# Side-chain requirements of a minibinder against the regulator PuuR

The target was PuuR, a helix-turn-helix transcriptional regulator from Burkholderiales. Its binding site comprised two helices, the short loop joining them and an arginine on a neighbouring helix.

Target sequence: MEFMSPHTSPEHLIPQRVREERMRRGLTLDQLATQAGVSRAMISKIERGESSPTAVLLSRIADAMGLSMSALMREPRSAPTAIQRVQEQQQWTDPATGYVRRLLSPPGDAAEVEIVAVELPPGQTVSFVASATLHSDDQILLLEGQLTLTSGATVYELQPGDCARVSTLEEQSFGNGGTTAARYLVIKRHFR

Starting sequence of the 63-residue minibinder: MSAREAYRALKKFMKSLEEAINKGDWEQALDTAYDIISASFWLVEAIKRVIANGGKPDEAESQ

Computed backbone of the complex, before any changes:
């Protein structure tokens, strides 16, 4: 069952985007692996399409290159547009948790703000390490279900309609202890 | 990838290859050699695009 409307999927694009951005920076497999905190073999498998990265792993790889996760899920030369239709939105599923991430925002040259929709299955938690290179101030708006949001040492329990402000300067954890999917928006403002 | 970007990447990969050879890390040397092949391919394709554009670099690749 899809948690969201029909859309496009970036699975075949992620291998190419990771390799392209690594190559653009002249980073060897070892250098990227070291900076992202993963093995050389894992980077190689991802670039060859032989392993699907988890959300956490993809986040680390993107941050090691100064990129958002969304940059690795989108064509590198998207023309700016005022509207992105639902069927044009990239939707990606984390193989570790089944959490579904959809990029809602239209592409743009100077886009500082992006809106991501997430569906987190019941019983699942996804945790991200603090960002090192590309940061964001995030607002988390819960639409359905329940969500435990941890930011560093602070814990928020969200009900539908609640909006929390957190930063990727801290570790973040998103937990769904409920029995139905949690659906929320992440409104990200990037900064370095 | 622009021709200038591909050229810059090639220079970095050559240095990394030298370092790997000096360390005797032949698996890293092989991986880096494949990166050099790939970057050379990008350079060729970028140069072909400039030629197809009348000798003018693509505006979108000026960065």
């Amino acid at each position: 069952m899809e948690f969201m409307s029909p859309h496009t999927s970036p699975e075949h694009l992620i291998p190419q985007r990771v390799r392209e951005e690594r190559m653009r920076r002249g980073l060897t497999l070892d250098q990227l692996a070291t900076q992202a905190g993963v093995s050389r073999a894992m980077i190689s498998k991802i670039e060859r399409g032989e392993s699907s990265p988890t959300a956490v792993l993809l986040s680390r790889i993107a941050d090691a290159m100064g990129l958002s996760m969304s940059a690795l899920m989108r064509e590198p030369r998207s023309a700016p547009t005022a509207i992105q239709r639902v069927q044009e939105q990239q939707q990606w599923t984390d193989p570790a948790t089944g959490y579904v991430r959809r990029l809602l925002s239209p592409p743009g040259d100077a886009a500082e703000v992006e809106i991501v929709a997430v569906e987190l299955p019941p019983g699942q938690t996804v945790s991200f390490v603090a960002s090192a290179t590309l940061h964001s101030d995030d607002q988390i708006l819960l639409l359905e279900g329940q969500l435990t949001l941890t930011s560093g040492a602070t814990v928020y329990e969200l009900q539908p309609g609640d909006c929390a402000r957190v930063s990727t300067l801290e570790e973040q954890s998103f937990g769904n202890g409920g029995t139905t999917a949690a659906r929320y928006l992440v409104i990200k403002r990037h900064f370095r | 990838m622009s021709a200038r970007e591909a050229y810059r990447a090639l220079k970095k990969f050559m240095k990394s290859l030298e370092e790997a050879i000096n360390k005797g890390d032949w698996e890293q040397a092989l991986d880096t050699a494949y990166d050099i092949i790939s970057a050379s391919f990008w350079l060729v394709e970028a140069i072909k695009r400039v030629i197809a554009n009348g000798g003018k670099p693509d505006e979108a690749e000026s960065q």

On the target, Arg19, Arg22, Met23, Arg24 and Arg25 led into the loop of Gly26, Leu27 and Thr28, with Leu29, Asp30, Gln31 and Arg40 beyond it. All structures and outcomes described here were model predictions, not experimental results. Each mutant was made from and compared with the parent sequence, the best design up to that point.

## 1. Position 13

The first mutation in the binder was phenylalanine 13 to leucine. In helix 1, the original ring lay across target Met23, Gly26, Leu27 and Thr28. Binding was predicted to remain about the same, and the parent sequence was kept. Leu13 only grazed Met23, and the binder shifted, losing its N-terminal contacts while helix 2 reached target Ser44 and Arg48. The new contacts may have compensated for the missing ring.

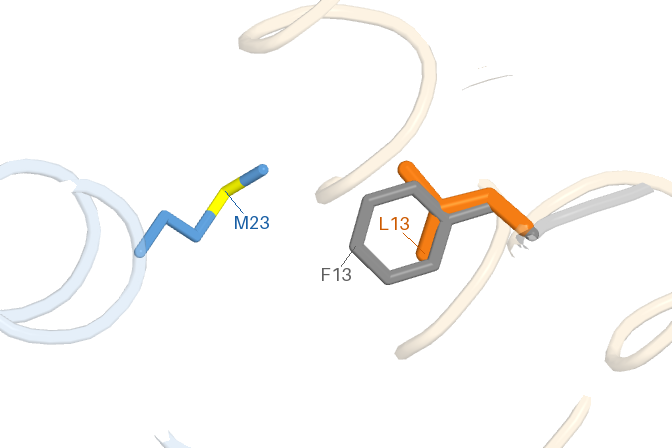
Phenylalanine 13 (gray) to leucine (orange) beside target Met23 (blue), with the old binder laid onto the new pose. Only one of the repeated predictions is pictured each time, with dashes for its possible hydrogen bonds; a bond that most other predictions lack is treated as absent in the text.

## 2. Positions 12 and 13

This mutant combined lysine 12 to tryptophan with phenylalanine 13 to methionine. Lys12 had hydrogen-bonded to the backbone of target Arg25 and touched Gly26, while Phe13 covered Met23 and the loop. The pair was predicted to impair binding and was dropped. Trp12 retained only Gly26, Met13 reached only Met23 and Gly26, and binder Asp35 gained target Arg19 but approached the like-charged Glu47. Reduced loop coverage may have contributed, although neither mutation was isolated.

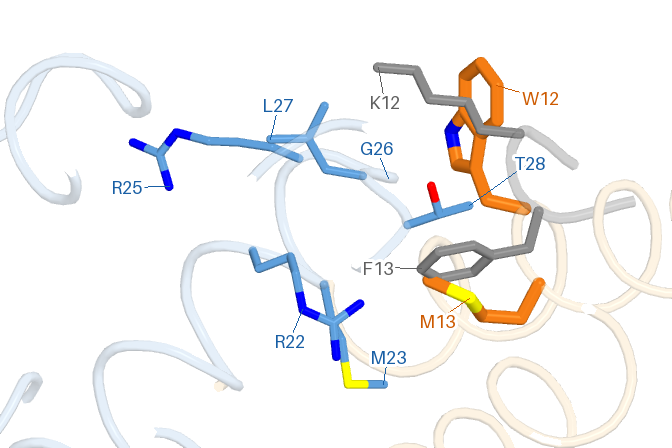
Phenylalanine 13 to methionine and lysine 12 to tryptophan, with target Met23 and Arg25 through Thr28.

## 3. Position 12

Lysine 12 to leucine replaced the side chain that met target Gly26 and the Arg25 backbone. It was predicted to improve binding, and the mutant became the parent sequence. Leu12 rested against Gly26 without the hydrogen bond. Glycine leaves the backbone exposed, and a compact nonpolar group may have covered it at a lower desolvation cost in this background.

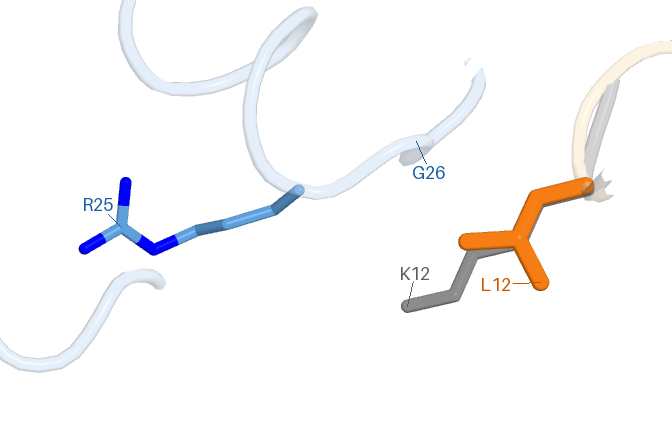
Lysine 12 to leucine, with target Arg25 and Gly26.

## 4. Position 1

Methionine 1 to phenylalanine altered the binder's N-terminus, which leaned on target Met23 and Arg24. Little change in binding was predicted, so methionine stayed. Phe1 kept both partners and added Glu20, but extra contact at a presumably mobile chain end seemed to be worth little.

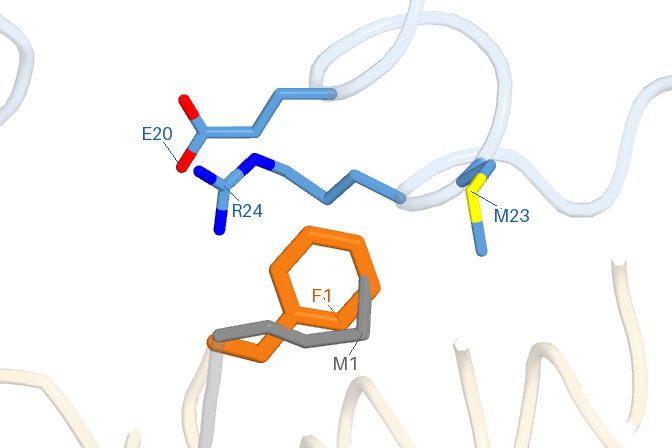
Methionine 1 to phenylalanine, with target Glu20, Met23 and Arg24.

## 5. Positions 12 and 31

Leucine 12 to histidine was paired with aspartate 31 to glutamate. Leu12 had covered target Gly26, while Asp31, in helix 2, touched Leu29 and formed a salt bridge with Arg40. Together they were predicted to impair binding, and neither was retained. Both new residues kept the same partners, but binder Glu27 lost its own bridge to Arg40. The longer acid may have disturbed that arginine, or histidine may have covered Gly26 less well.

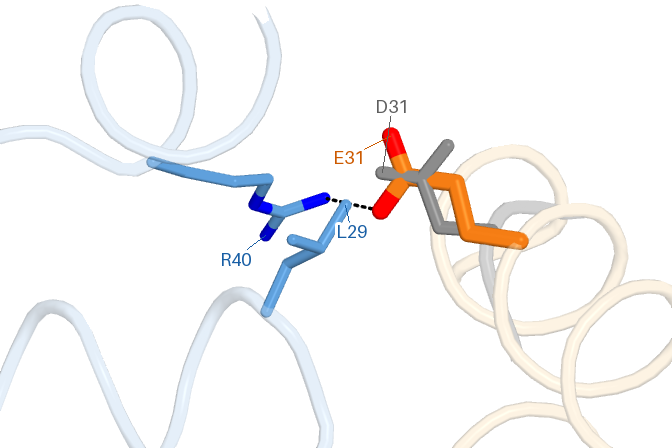
Aspartate 31 to glutamate, with target Leu29 and Arg40.

## 6. Positions 28 and 42

Helix 2 received glutamine 28 to asparagine and tryptophan 42 to leucine. Gln28 had hydrogen-bonded to target Thr28 and Arg40, and Trp42 had lain against Glu20 and Met23. The combination was predicted to improve binding, and both mutations were carried forward. Asn28 touched target Asp30, and Leu42 had no stable partner in this model. Elsewhere, binder Ser16 gained a hydrogen bond to target Gln31, and binder Thr32 met Thr28. The smaller side chains perhaps let the helices settle more favorably, though their contributions could not be separated.

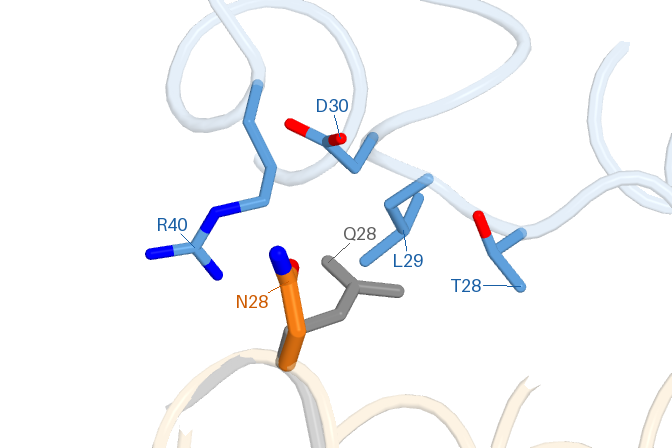
Glutamine 28 to asparagine, with target Thr28, Leu29, Asp30 and Arg40.

## 7. Position 9

Alanine 9 to leucine enlarged a helix 1 residue that only brushed target Met23 and Gly26. Predicted to impair binding severely, it was discarded. Leu9 contacted both residues more fully and helix 2 gained polar contacts, but binder Glu5 lost its salt bridge to target Arg24 and Phe13 left Gly26. The added bulk probably wedged helix 1 away from the site.

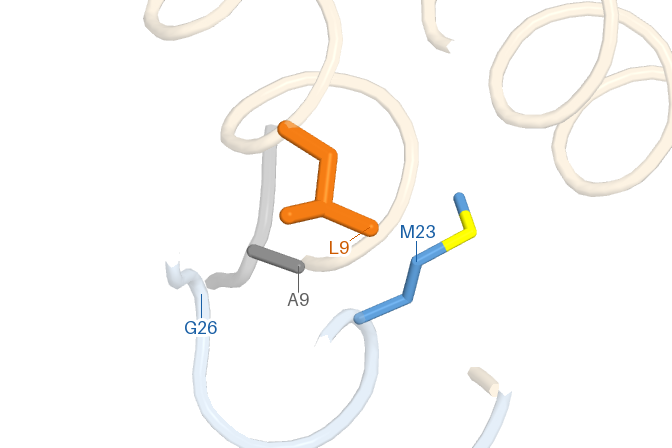
Alanine 9 to leucine, with target Met23 and Gly26.

## 8. Positions 36 and 38

Isoleucine 36 to valine accompanied serine 38 to glutamate in helix 2. Ile36 had no persistent target contact, whereas Ser38 hydrogen-bonded to target Arg19. These mutations were predicted to improve binding and both entered the parent sequence. Glu38 formed a salt bridge with Arg19 and lay along it and Met23, while Val36 remained unengaged. Glutamate's charge and reach offered the likelier explanation, although it was not tested alone.

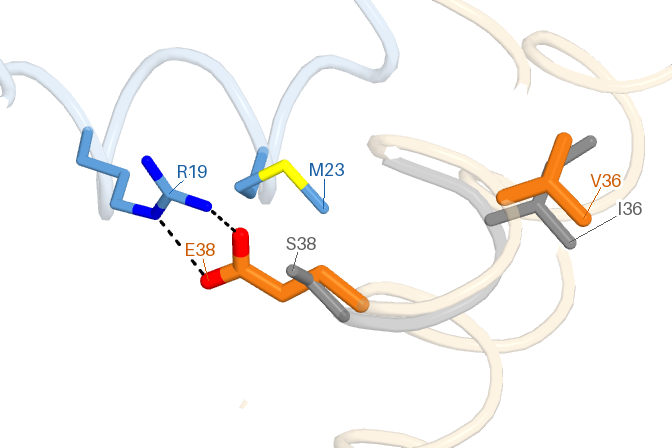
Serine 38 to glutamate and isoleucine 36 to valine, with target Arg19 and Met23.

## 9. Position 63

Glutamine 63 to lysine changed the binder's C-terminal residue, which had no lasting contact with the target. Predicted binding was essentially unaltered, and the parent sequence stood. Lys63 likewise found no partner, consistent with a position outside the interface.

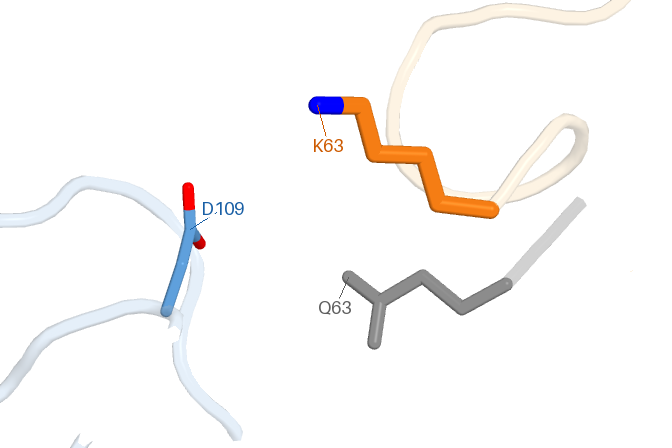
Glutamine 63 to lysine, with target Asp109.

## 10. Positions 12 and 16

Leucine 12 to tyrosine and serine 16 to glutamine replaced the helix 1 partners of target Gly26 and Gln31, respectively. The pair was predicted to impair binding greatly and was set aside. The binder could not be placed reliably, so no new contacts could be assigned. Two larger side chains one turn apart may have crowded the target loop.

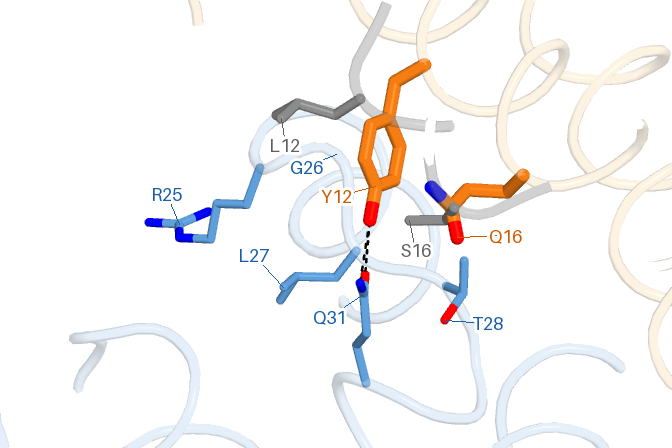
Leucine 12 to tyrosine and serine 16 to glutamine, with target Arg25 through Thr28 and Gln31.

## 11. Positions 28 and 38

This mutant carried asparagine 28 to glutamine and glutamate 38 to phenylalanine. Asn28 had lightly touched target Asp30 and Arg40, while Glu38 bridged to Arg19 and contacted Met23. Binding was predicted to be strongly impaired, and the parent sequence remained. Gln28 made the same light contacts, and Phe38 kept both neighbours without the salt bridge. Binder Ser16 and Thr32 also lost their partners. The missing charge was a plausible cause, but Gln28 may have shared responsibility, since those two contacts had first appeared alongside Asn28.

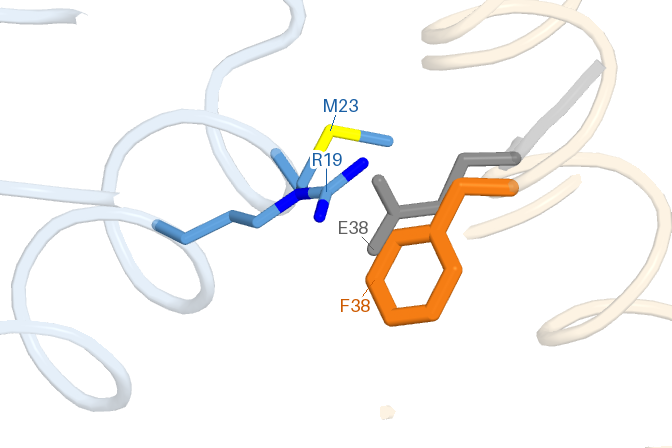
Glutamate 38 to phenylalanine, with target Arg19 and Met23.

## 12. Positions 12 and 22

Leucine 12 to lysine was combined with asparagine 22 to glutamate in helix 1. Leu12 sat against target Gly26, and Asn22 had no regular partner. The prediction showed no appreciable change in binding, and neither mutation was adopted. Lys12 regained the Arg25 backbone hydrogen bond, Glu22 stayed free, and binder Glu27 lost its bridge to target Arg40. Gains and losses may have balanced, suggesting that leucine's advantage depended on context.

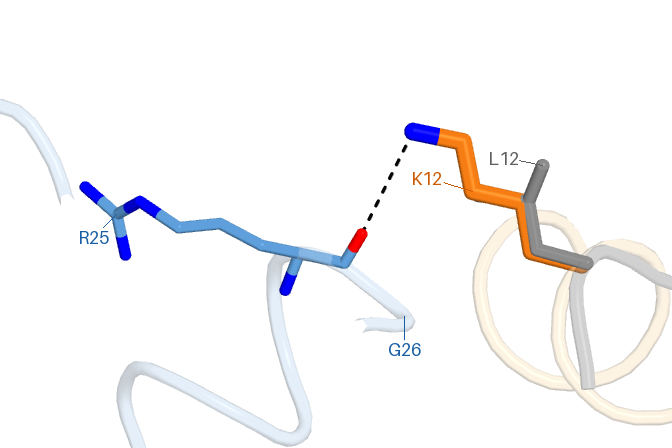
Leucine 12 to lysine, with target Arg25 and Gly26.

## 13. Positions 35 and 38

Aspartate 35 to isoleucine and glutamate 38 to tryptophan replaced the helix 2 acids paired with target Arg22 and Arg19, respectively. They were predicted to impair binding severely and were rejected. No dependable arrangement of the complex emerged. Bulky nonpolar groups presumably left both arginines without a countercharge.

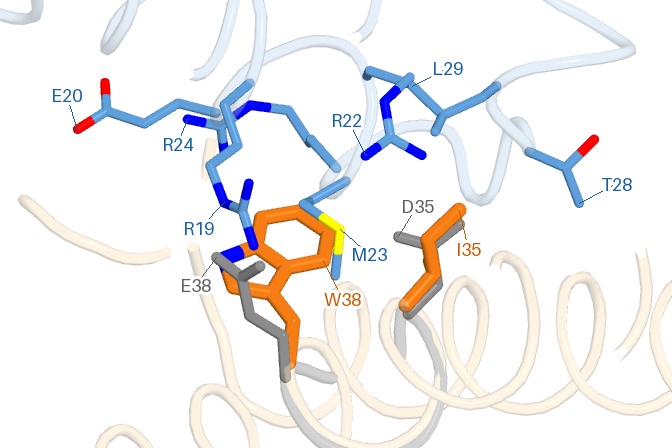
Glutamate 38 to tryptophan and aspartate 35 to isoleucine, laid onto the earlier design's pose, with target residues including Arg19, Arg22 and Met23.

## 14. Position 32

Threonine 32 to leucine altered the helix 2 residue resting on target Thr28. This single mutation was predicted to impair binding greatly, so threonine was kept. Leu32 still touched Thr28, but binder Ser16 and Glu27 lost their bonds to target Gln31 and Arg40. The longer side chain may have held the neighbouring surfaces apart.

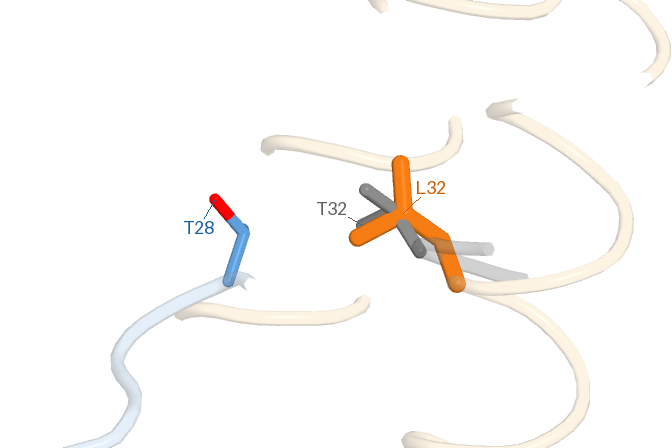
Threonine 32 to leucine, with target Thr28.

## 15. Positions 12 and 32

Leucine 12 to lysine and threonine 32 to isoleucine changed the residues facing target Gly26 and Thr28. Predicted binding roughly matched that of the parent sequence, which was retained. Both contacts persisted, Lys12 bonded to the Arg25 backbone, and binder Glu27 again lost target Arg40. Isoleucine branches at the beta carbon, as threonine does, and so perhaps fitted better than leucine, although the accompanying lysine complicated the comparison.

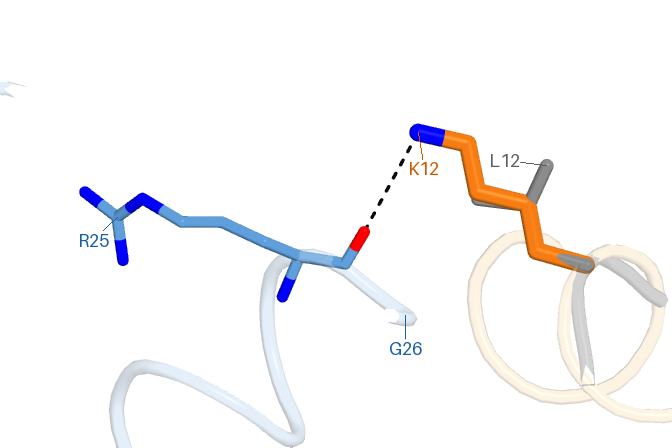
Leucine 12 to lysine, beside target Arg25 and Gly26.

## 16. Positions 3 and 35

Alanine 3 to proline was introduced with aspartate 35 to glutamate. Ala3, early in helix 1, had no stable target contact, and Asp35 paired with target Arg22. The mutant was predicted to have greatly impaired binding and went no further. Pro3 remained unengaged, while Glu35 bridged to both Arg19 and Arg22, so the contacts did not explain the result. Proline may have disturbed the helix, or the longer acid may have fitted poorly.

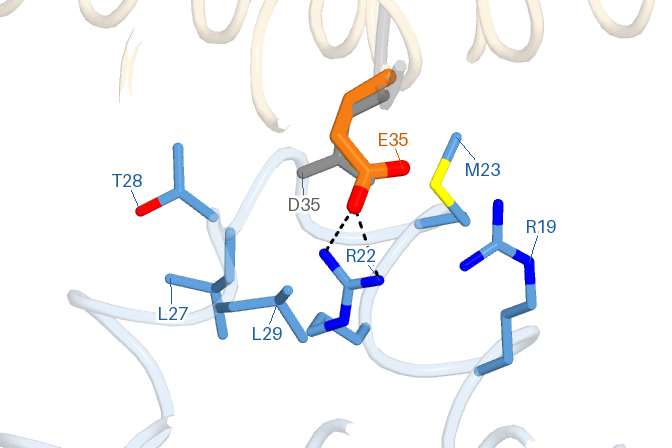
Aspartate 35 to glutamate, with target residues including Arg19, Arg22 and Met23.

## 17. Position 13

Phenylalanine 13 to asparagine exchanged the ring spanning target Met23 and the loop for a small amide. The substitution was predicted to impair binding severely and was not kept. The model no longer settled on a trustworthy placement. Given the earlier tolerance of leucine, this position appeared to need a sizeable nonpolar group.

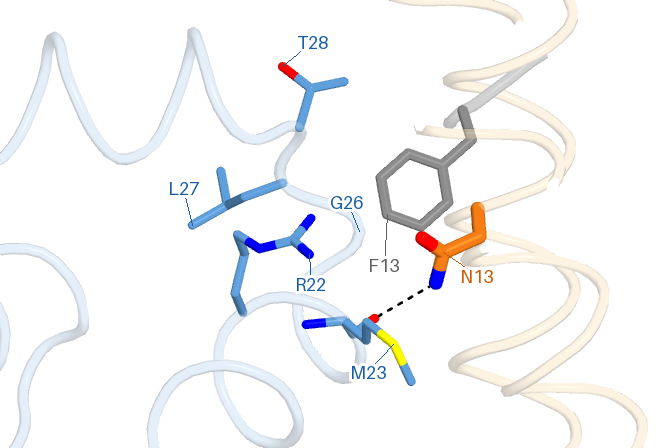
Phenylalanine 13 to asparagine, with target Arg22, Met23, Gly26, Leu27 and Thr28.

## 18. Positions 9 and 12

Alanine 9 to proline was paired with leucine 12 to lysine. Ala9 had skimmed target Met23, Arg24 and Gly26, and Leu12 covered Gly26. The two were predicted to impair binding, leaving the parent sequence in place. Pro9 lay against Arg24 and Lys12 bonded to the Arg25 backbone, but binder Met1 lost its contact with Arg24 and Glu5 lost its salt bridge. Proline, which interrupts helical hydrogen bonding, was the likelier cause, since lysine had been tolerated in other mutants.

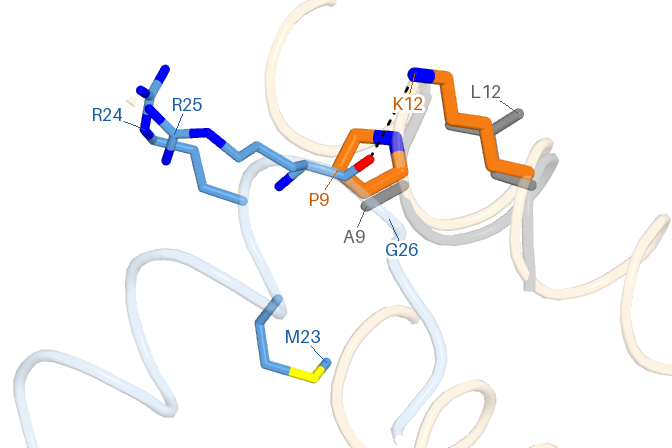
Leucine 12 to lysine and alanine 9 to proline, with target Met23 through Gly26.

## The best design and the preferences of the site

Mutant 8 was the best design overall and was predicted to bind far better than the starting sequence. It carried lysine 12 to leucine, glutamine 28 to asparagine, isoleucine 36 to valine, serine 38 to glutamate and tryptophan 42 to leucine.

Final sequence: MSAREAYRALKLFMKSLEEAINKGDWENALDTAYDVIEASFLLVEAIKRVIANGGKPDEAESQ

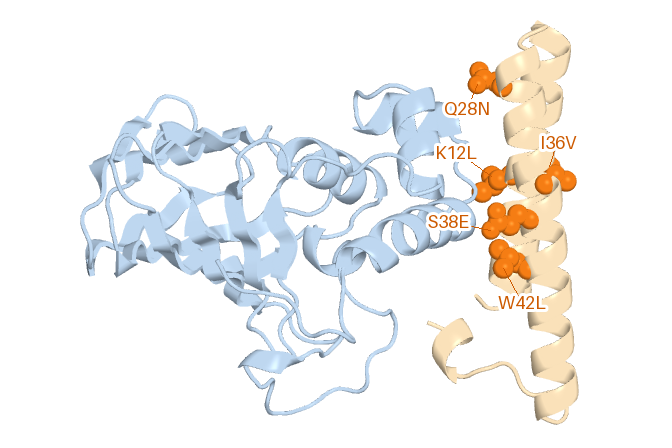
The whole final complex, with the target pale blue, the binder pale orange and the side chains that differ from the start as orange spheres.

The predictions favored a nonpolar centre bordered by acids. On the binder, Phe13 covered target Met23 and the loop, Leu12 lay on Gly26, and Leu42 reached Met23 in the final model. Binder Glu5, Asp35 and Glu38 paired with target Arg24, Arg22 and Arg19, respectively, while Glu27 and Asp31 shared Arg40. Compact residues were preferred between these contacts: alanine at 9, serine at 16, asparagine at 28 and a beta-branched side chain at 32.

Single mutations argued against bulk at position 9, a small polar residue at 13 and leucine at 32. Paired mutations argued, less conclusively, against aromatic rings at 12, proline in helix 1, longer acids at 31 and 35, and nonpolar replacements at 35 and 38. The modelled site was best served by hydrophobic cover over Met23 and the loop, with a carboxylate facing each of those four arginines.